Minibinder mutations against bacterial ThiS

The target was the bacterial thiamine biosynthesis protein ThiS, a small sulfur carrier. The site lay across its β-strands and neighbouring loops, extending to the C-terminal tail.

Target sequence: MSHIIVNGERRELEGLELLTDLLTKLKLNQTYLAVAINDRVIPRSEHPLTRVREGDRIEVIHAVGGG

Starting minibinder, 83 residues: SEEEEELAGLDPENPEGLEILVEAFVKRAKSIRKRYKERGESLEKLANFLAELFINMFEVEDEELKKRIYEAFKKIVKEIMSQ

Structure prediction before any mutation:
Amino acid sequence: MSHIIVNGERRELEGLELLTDLLTKLKLNQTYLAVAINDRVIPRSEHPLTRVREGDRIEVIHAVGGG
Amino acid sequence: SEEEEELAGLDPENPEGLEILVEAFVKRAKSIRKRYKERGESLEKLANFLAELFINMFEVEDEELKKRIYEAFKKIVKEIMSQ
Repeated sequence: MSHIIVNGERRELEGLELLTDLLTKLKLNQTYLAVAINDRVIPRSEHPLTRVREGDRIEVIHAVGGG
Repeated sequence: SEEEEELAGLDPENPEGLEILVEAFVKRAKSIRKRYKERGESLEKLANFLAELFINMFEVEDEELKKRIYEAFKKIVKEIMSQ
């Protein structure tokens, strides 16, 4: 039903509406994270206020630095 | 963890870490390039988009560093499109 595209891969929203909830589900809450929705860069301060909608294309780049 | 060690020194103030991150951005750019071509978007728009992502990731404020980042991505995008 509702879906989004994350880094070119289709994913179900399953009732998620906030970008931060999506990032948490994907385990992408590292310090070095860049997010764009439909080619618009979303500053980190806006992440908690940003909604994801059906058909959104989301590009996520993160520094894999868990250590 | 090998990925942790590879990225442990990533820092917008560290030139060596910059190269590693730019390579990650290149991989993302290749996946986006098709969409930009289909919409008739310029190479400059793609480069600026990637530079803005990088600048936002590290909250870069130094204007000289921003200029270097924009220039770096312009070169990278030109190379990608010539492939």

All structures and binding effects here were computed, not measured. At the start, binder F49, L53, N56 and M57 on helix 4 covered a largely hydrophobic target patch around A34, A36, V41 and I61, while binder arginines on helices 2 and 3 paired with target D39 and E59. Each step mutated the incumbent, the best design so far.

Step 1 was A8E, at a helix 1 alanine with no lasting target contact. Predicted binding stayed level, and the start remained the incumbent. The glutamate found no partner either, which probably explains the indifference.

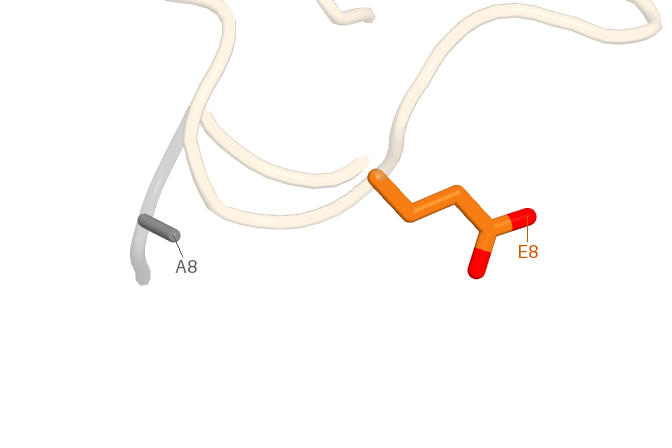
A8E, with the old binder laid onto the new pose and no target residue near enough to draw; close-ups show old side chains gray, new ones orange and target residues blue. Dashes in these pictures mark polar contacts in a single prediction; the description keeps to bonds found in a majority of the models.

Step 2, F49A/M57P, changed helix 4, where F49 rested on target A36, D39 and V41, and M57 on target Y32, L33, A34 and I61. With both in place, predicted binding fell sharply. No reliable pose emerged. Losing the ring or disrupting the helix with proline could each have been responsible.

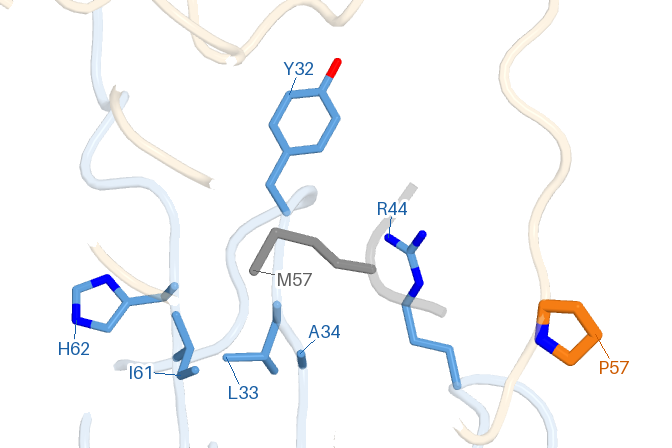
M57P laid onto the earlier pose, near target Y32, L33, A34 and I61.

Step 3 was L7F/F25L. L7 on helix 1 grazed target V64 and G65, and F25 on helix 2 lay against target I61. Computationally, the variant bound comparably to the incumbent and was not kept. F7 only brushed target A63, while L25 still met target I61, suggesting that leucine could supply similar hydrophobic contact here.

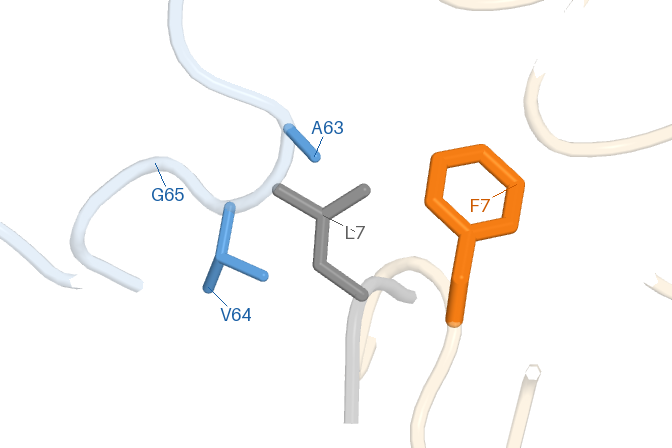
L7F beside target A63, V64 and G65.

Step 4, F25M, again replaced the ring lying on target I61. Against the incumbent, the prediction was about equivalent, so nothing was carried forward. Methionine made no persistent contact, but binder R28 gained a hydrogen bond to the target V60 backbone and binder R35 reached target N7 and G8, possibly compensating.

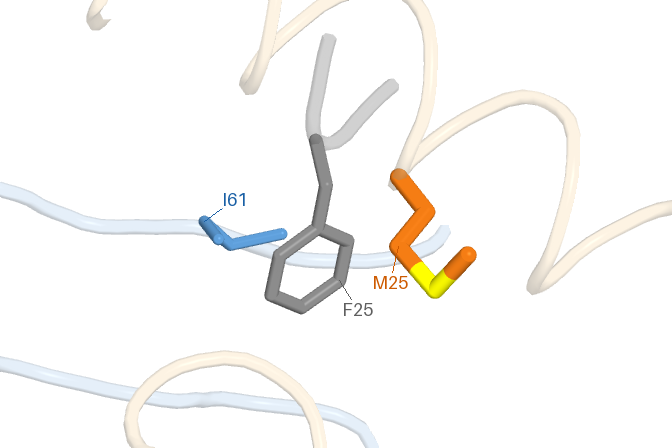
F25M beside target I61.

Step 5 was E4D/F58Y. E4 on helix 1 touched target G66, and F58 on helix 4 touched target Y32. Predicted binding moved upward, and this became the incumbent. The pose shifted, leaving D4 skimming target V64 and Y58 skimming target A63 and V64. Binder R28 lost its salt bridge to target E59 but hydrogen-bonded to the target H62 backbone, as binder S31 did to that of target G8. The new seating may explain the gain, which cannot be assigned to either mutation alone.

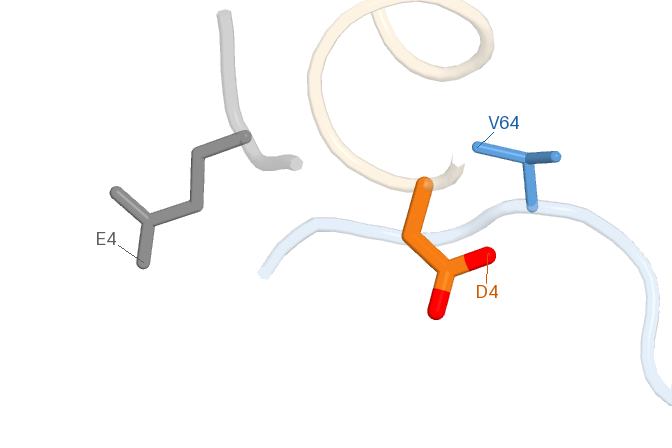
E4D near target V64, with the old binder laid onto the new pose.

Step 6, L53F, enlarged a helix 4 leucine that sat on target A34 and V41. With it in place, modelled binding dropped steeply. The ring additionally reached target V35, A36, E59 and I61. Touching more of the target need not mean fitting it, and the rigid ring was probably too bulky against these strands.

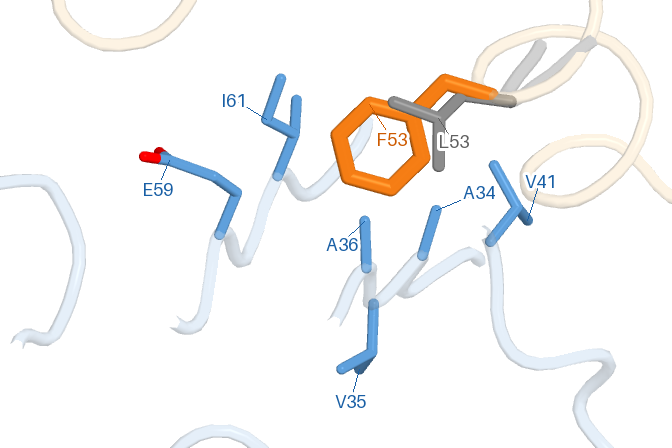
L53F among target A34, V35, A36, V41, E59 and I61.

Step 7 was S31L on helix 3. The serine touched target N7 and hydrogen-bonded to target E59 and the target G8 backbone. Computationally, the variant bound less well than the incumbent. Leucine kept only the N7 contact; lacking a hydroxyl, it gave up the hydrogen bonds, the likely cost.

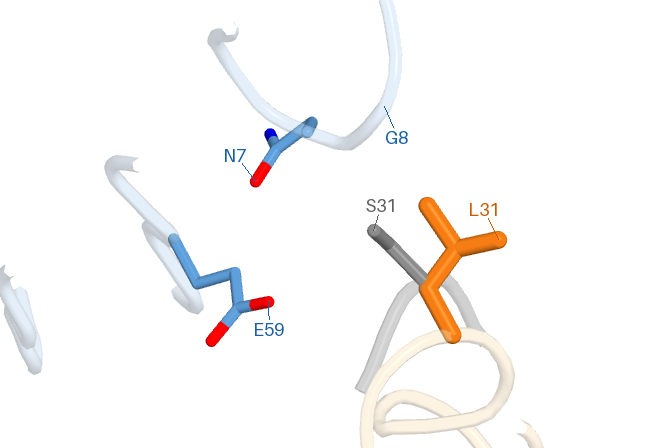
S31L beside target N7, G8 and E59.

Step 8, I32K, put a charge on helix 3 where isoleucine leaned on target E59. The prediction was far worse than for the incumbent. Lysine formed a salt bridge with that glutamate, but the pose moved, and binder R28 and S31 lost their bonds to the target backbone. An ion pair apparently could not repay that disruption.

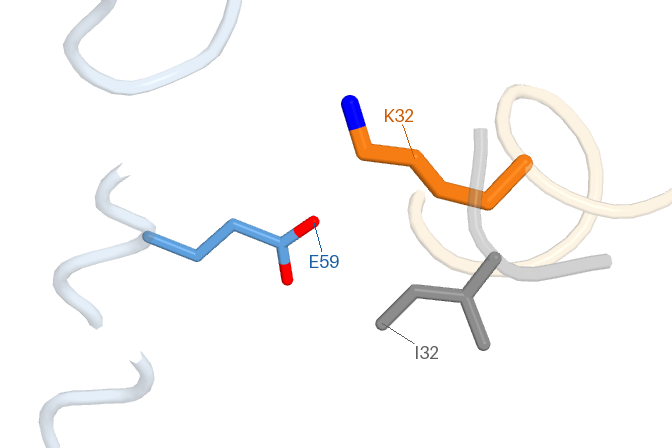
I32K near target E59, with the old binder laid onto the new pose.

Step 9 was R39F, replacing a helix 3 arginine that paired with target D39 and lay near the like-charged target R57. Predicted binding went sharply downward. Phenylalanine hardly reached D39, and binder S31 lost its hydrogen bonds. The salt bridge was probably worth more than any relief from repulsion.

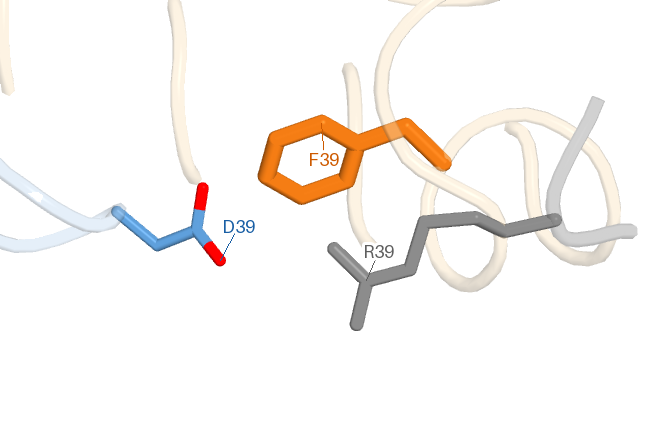
R39F near target D39, with the old binder laid onto the new pose.

Step 10 was R28I/Y36R. R28 on helix 2 bonded to the target H62 backbone, and Y36 on helix 3 grazed target D39. With both mutations in place, predicted binding held level, and the incumbent stayed. I28 settled on target I61 and R36 formed a salt bridge with target D39, perhaps offsetting the hydrogen bonds lost at binder positions 28 and 31.

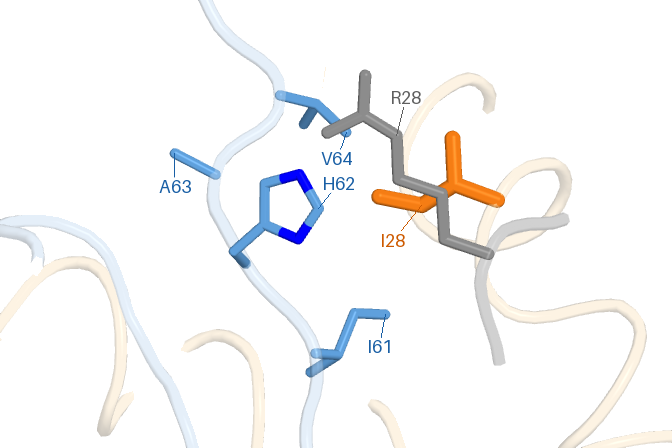
R28I beside target I61, H62, A63 and V64.

Step 11 was F25A/R35I. F25 covered target A34 and I61, while R35 on helix 3 formed salt bridges with target D39 and E59 and pressed against target R57. Computationally, the variant bound far less well than the incumbent. A25 made no lasting contact, I35 kept only target R57, and binder R28 lost its backbone bond. Lost hydrophobic cover may have contributed, though the mutations were not separated.

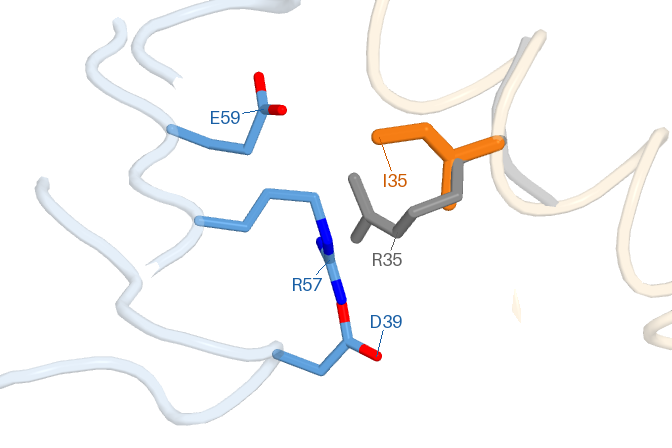
R35I beside target D39, R57 and E59.

Step 12, Y36K/E52W, altered two marginal contacts: Y36 with target D39, and E52 on helix 4 with target V41. The prediction came out much worse than the incumbent's, with no dependable pose. Such light contacts do not explain the loss, although tryptophan's bulk or the change in charge might.

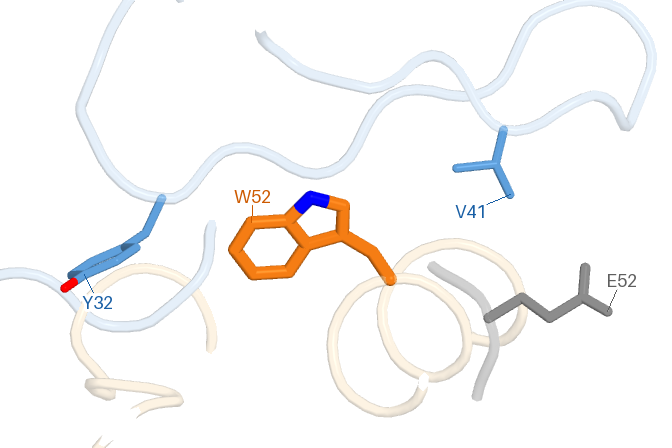
E52W laid onto the earlier pose, near target Y32 and V41.

Step 13 was N56F/M57Q on helix 4. N56 lay against target V41 and P43, and M57 against target Y32, L33, A34 and A63. Expected binding declined steeply, and the binder could not be placed with confidence. The ring may have crowded the interface, or the polar glutamine may have suited methionine's hydrophobic site poorly.

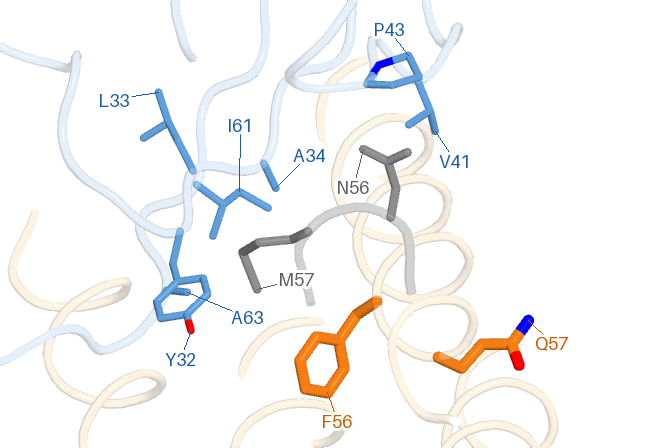
N56F/M57Q laid onto the earlier pose, near target Y32, L33, A34, V41 and P43.

Step 14, R28Q/L53F, changed the arginine bonded to the target H62 backbone and the leucine on target A34 and V41. With the pair in place, predicted binding fell. Q28 preserved the hydrogen bond and added contact with target I61, while F53 touched the same residues as in step 6. The loss was smaller than with L53F alone, so glutamine seemingly softened it.

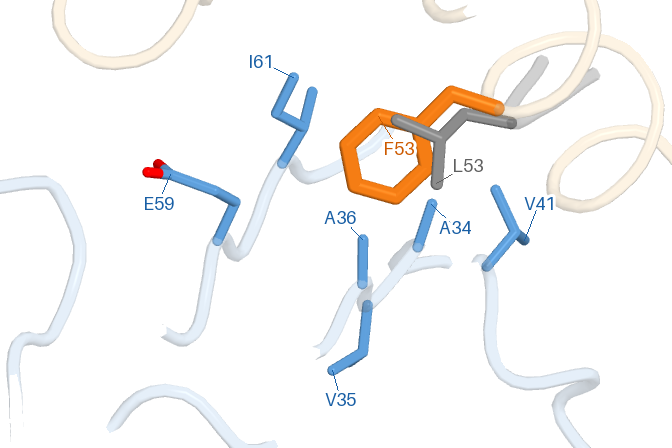
L53F in the double mutant, among target A34, V35, A36, V41, E59 and I61.

Step 15, F25I, replaced the ring over target A34 and I61. Computationally, the variant compared unfavorably with the incumbent. Isoleucine touched target I61 and A63 but no longer A34. Since leucine and methionine had been tolerated before the pose shifted, the cause could be isoleucine's β-branched shape or a greater reliance on the ring in the newer pose.

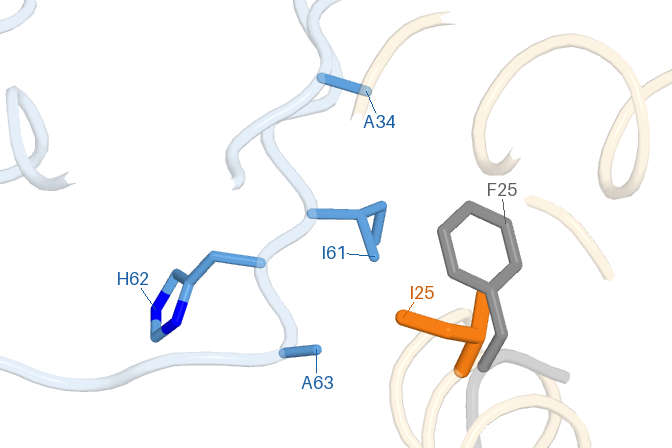
F25I beside target A34, I61, H62 and A63.

Step 16, R35A, trimmed the arginine that paired with target D39 and E59 alongside target R57. Predicted binding rose, and the mutation joined E4D/F58Y in the incumbent. Alanine made no stable contact, but binder I32 gained target I61, binder F49 gained target V41, and binder Y58 hydrogen-bonded to the target V64 backbone. Removing bulk and positive charge beside R57 probably let the binder settle better. Step 11 had also removed that charge, so its loss likely came from F25A or from isoleucine itself.

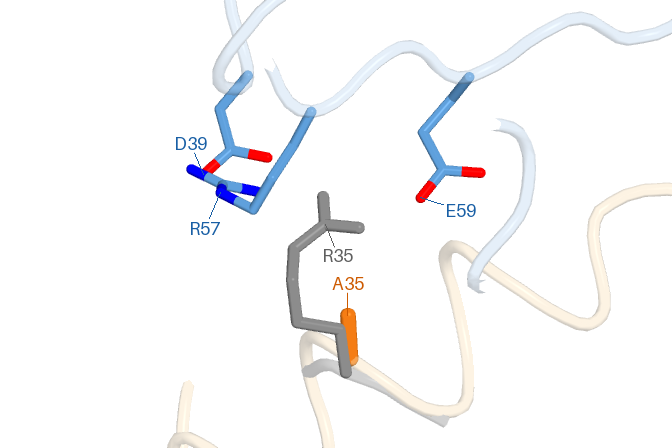
R35A beside target D39, R57 and E59.

Step 17, R28F, exchanged the hydrogen-bond donor to the target H62 backbone for an aromatic ring. With it in place, predicted binding fell heavily, and no trustworthy pose was found. Isoleucine had been tolerated without that bond, albeit alongside Y36R in an earlier incumbent, so the ring's shape may have mattered as well.

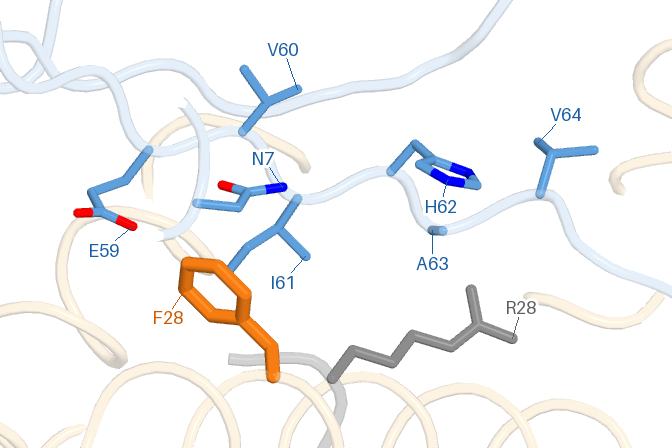
R28F near target N7, E59, I61, H62 and V64.

Step 18 was N56L, at the helix 4 asparagine resting on target V41 and P43. Computationally, the variant bound far more poorly than the incumbent, and its placement was uncertain. Leucine is similar in size, which suggests that the amide's polarity or flat shape mattered, though the contacts do not show why.

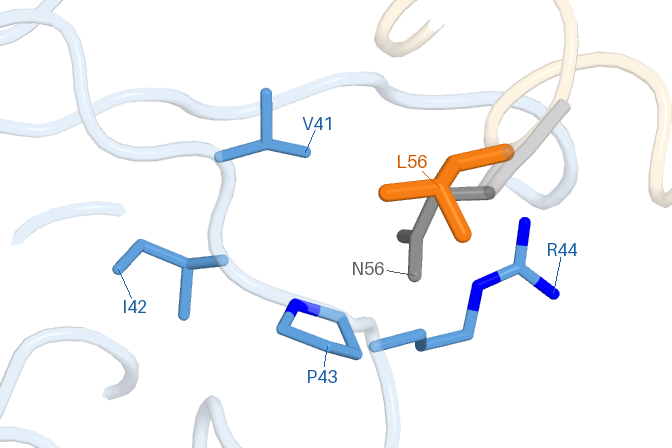
N56L near target V41, I42, P43 and R44.

Step 19, R28Y, again replaced the arginine bonded to the target H62 backbone. The prediction was far worse than for the incumbent. Tyrosine lay on target V64 instead; binder Y58 lost its bond there, and binder F25 and A29 lost target A34 and I61, respectively. As with phenylalanine, a ring here probably disturbed the surrounding fit.

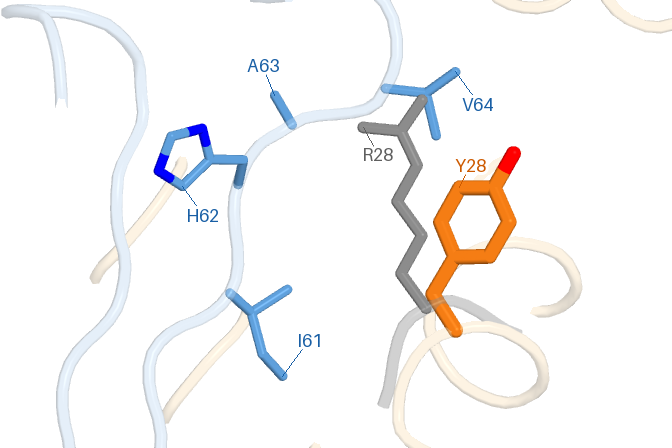
R28Y beside target I61, H62, A63 and V64.

The best design overall carried E4D/R35A/F58Y. It was predicted to bind far better than the start, with moderate confidence in the modelled interface.

Final sequence: SEEDEELAGLDPENPEGLEILVEAFVKRAKSIRKAYKERGESLEKLANFLAELFINMYEVEDEELKKRIYEAFKKIVKEIMSQ

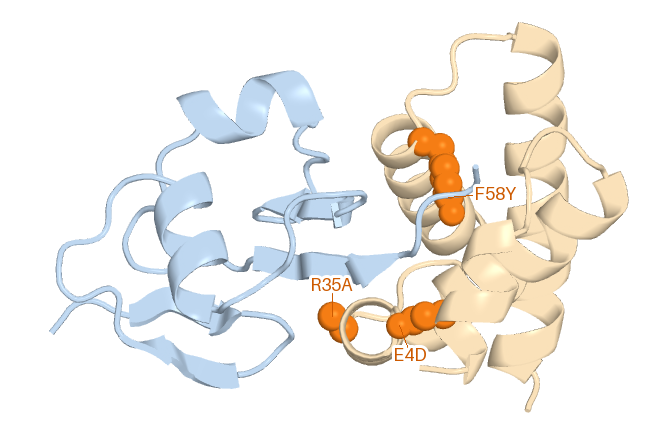
The final complex, with the target pale blue, the binder pale orange and the E4D/R35A/F58Y side chains as orange spheres.

The predictions favored a hydrophobic helix 4 face, with binder F49, L53 and M57 covering target Y32 through A36 and V41, supported by binder F25 and I32 around target I61. Binder position 53 preferred leucine to phenylalanine, and position 56 asparagine to leucine; F49 and M57 were only changed in double mutants. Along the target's tail, binder D4 and Y58 were favored as a pair.

Around that core, the predictions favored a flexible hydrogen-bond donor at binder position 28 for the target H62 backbone, a small hydroxyl at 31 for target G8 and E59, arginine at 39 for target D39, and a small neutral residue at 35 beside target R57. Binder E59 paired with target R44 but went untested. The changes to avoid, by these predictions, were aromatic rings at binder positions 28, 39 and 53, lysine at 32, leucine at 31 or 56, and isoleucine at 25. Extra contacts or salt bridges appeared to matter less than preserving the hydrophobic fit and the hydrogen bonds to the target's backbone.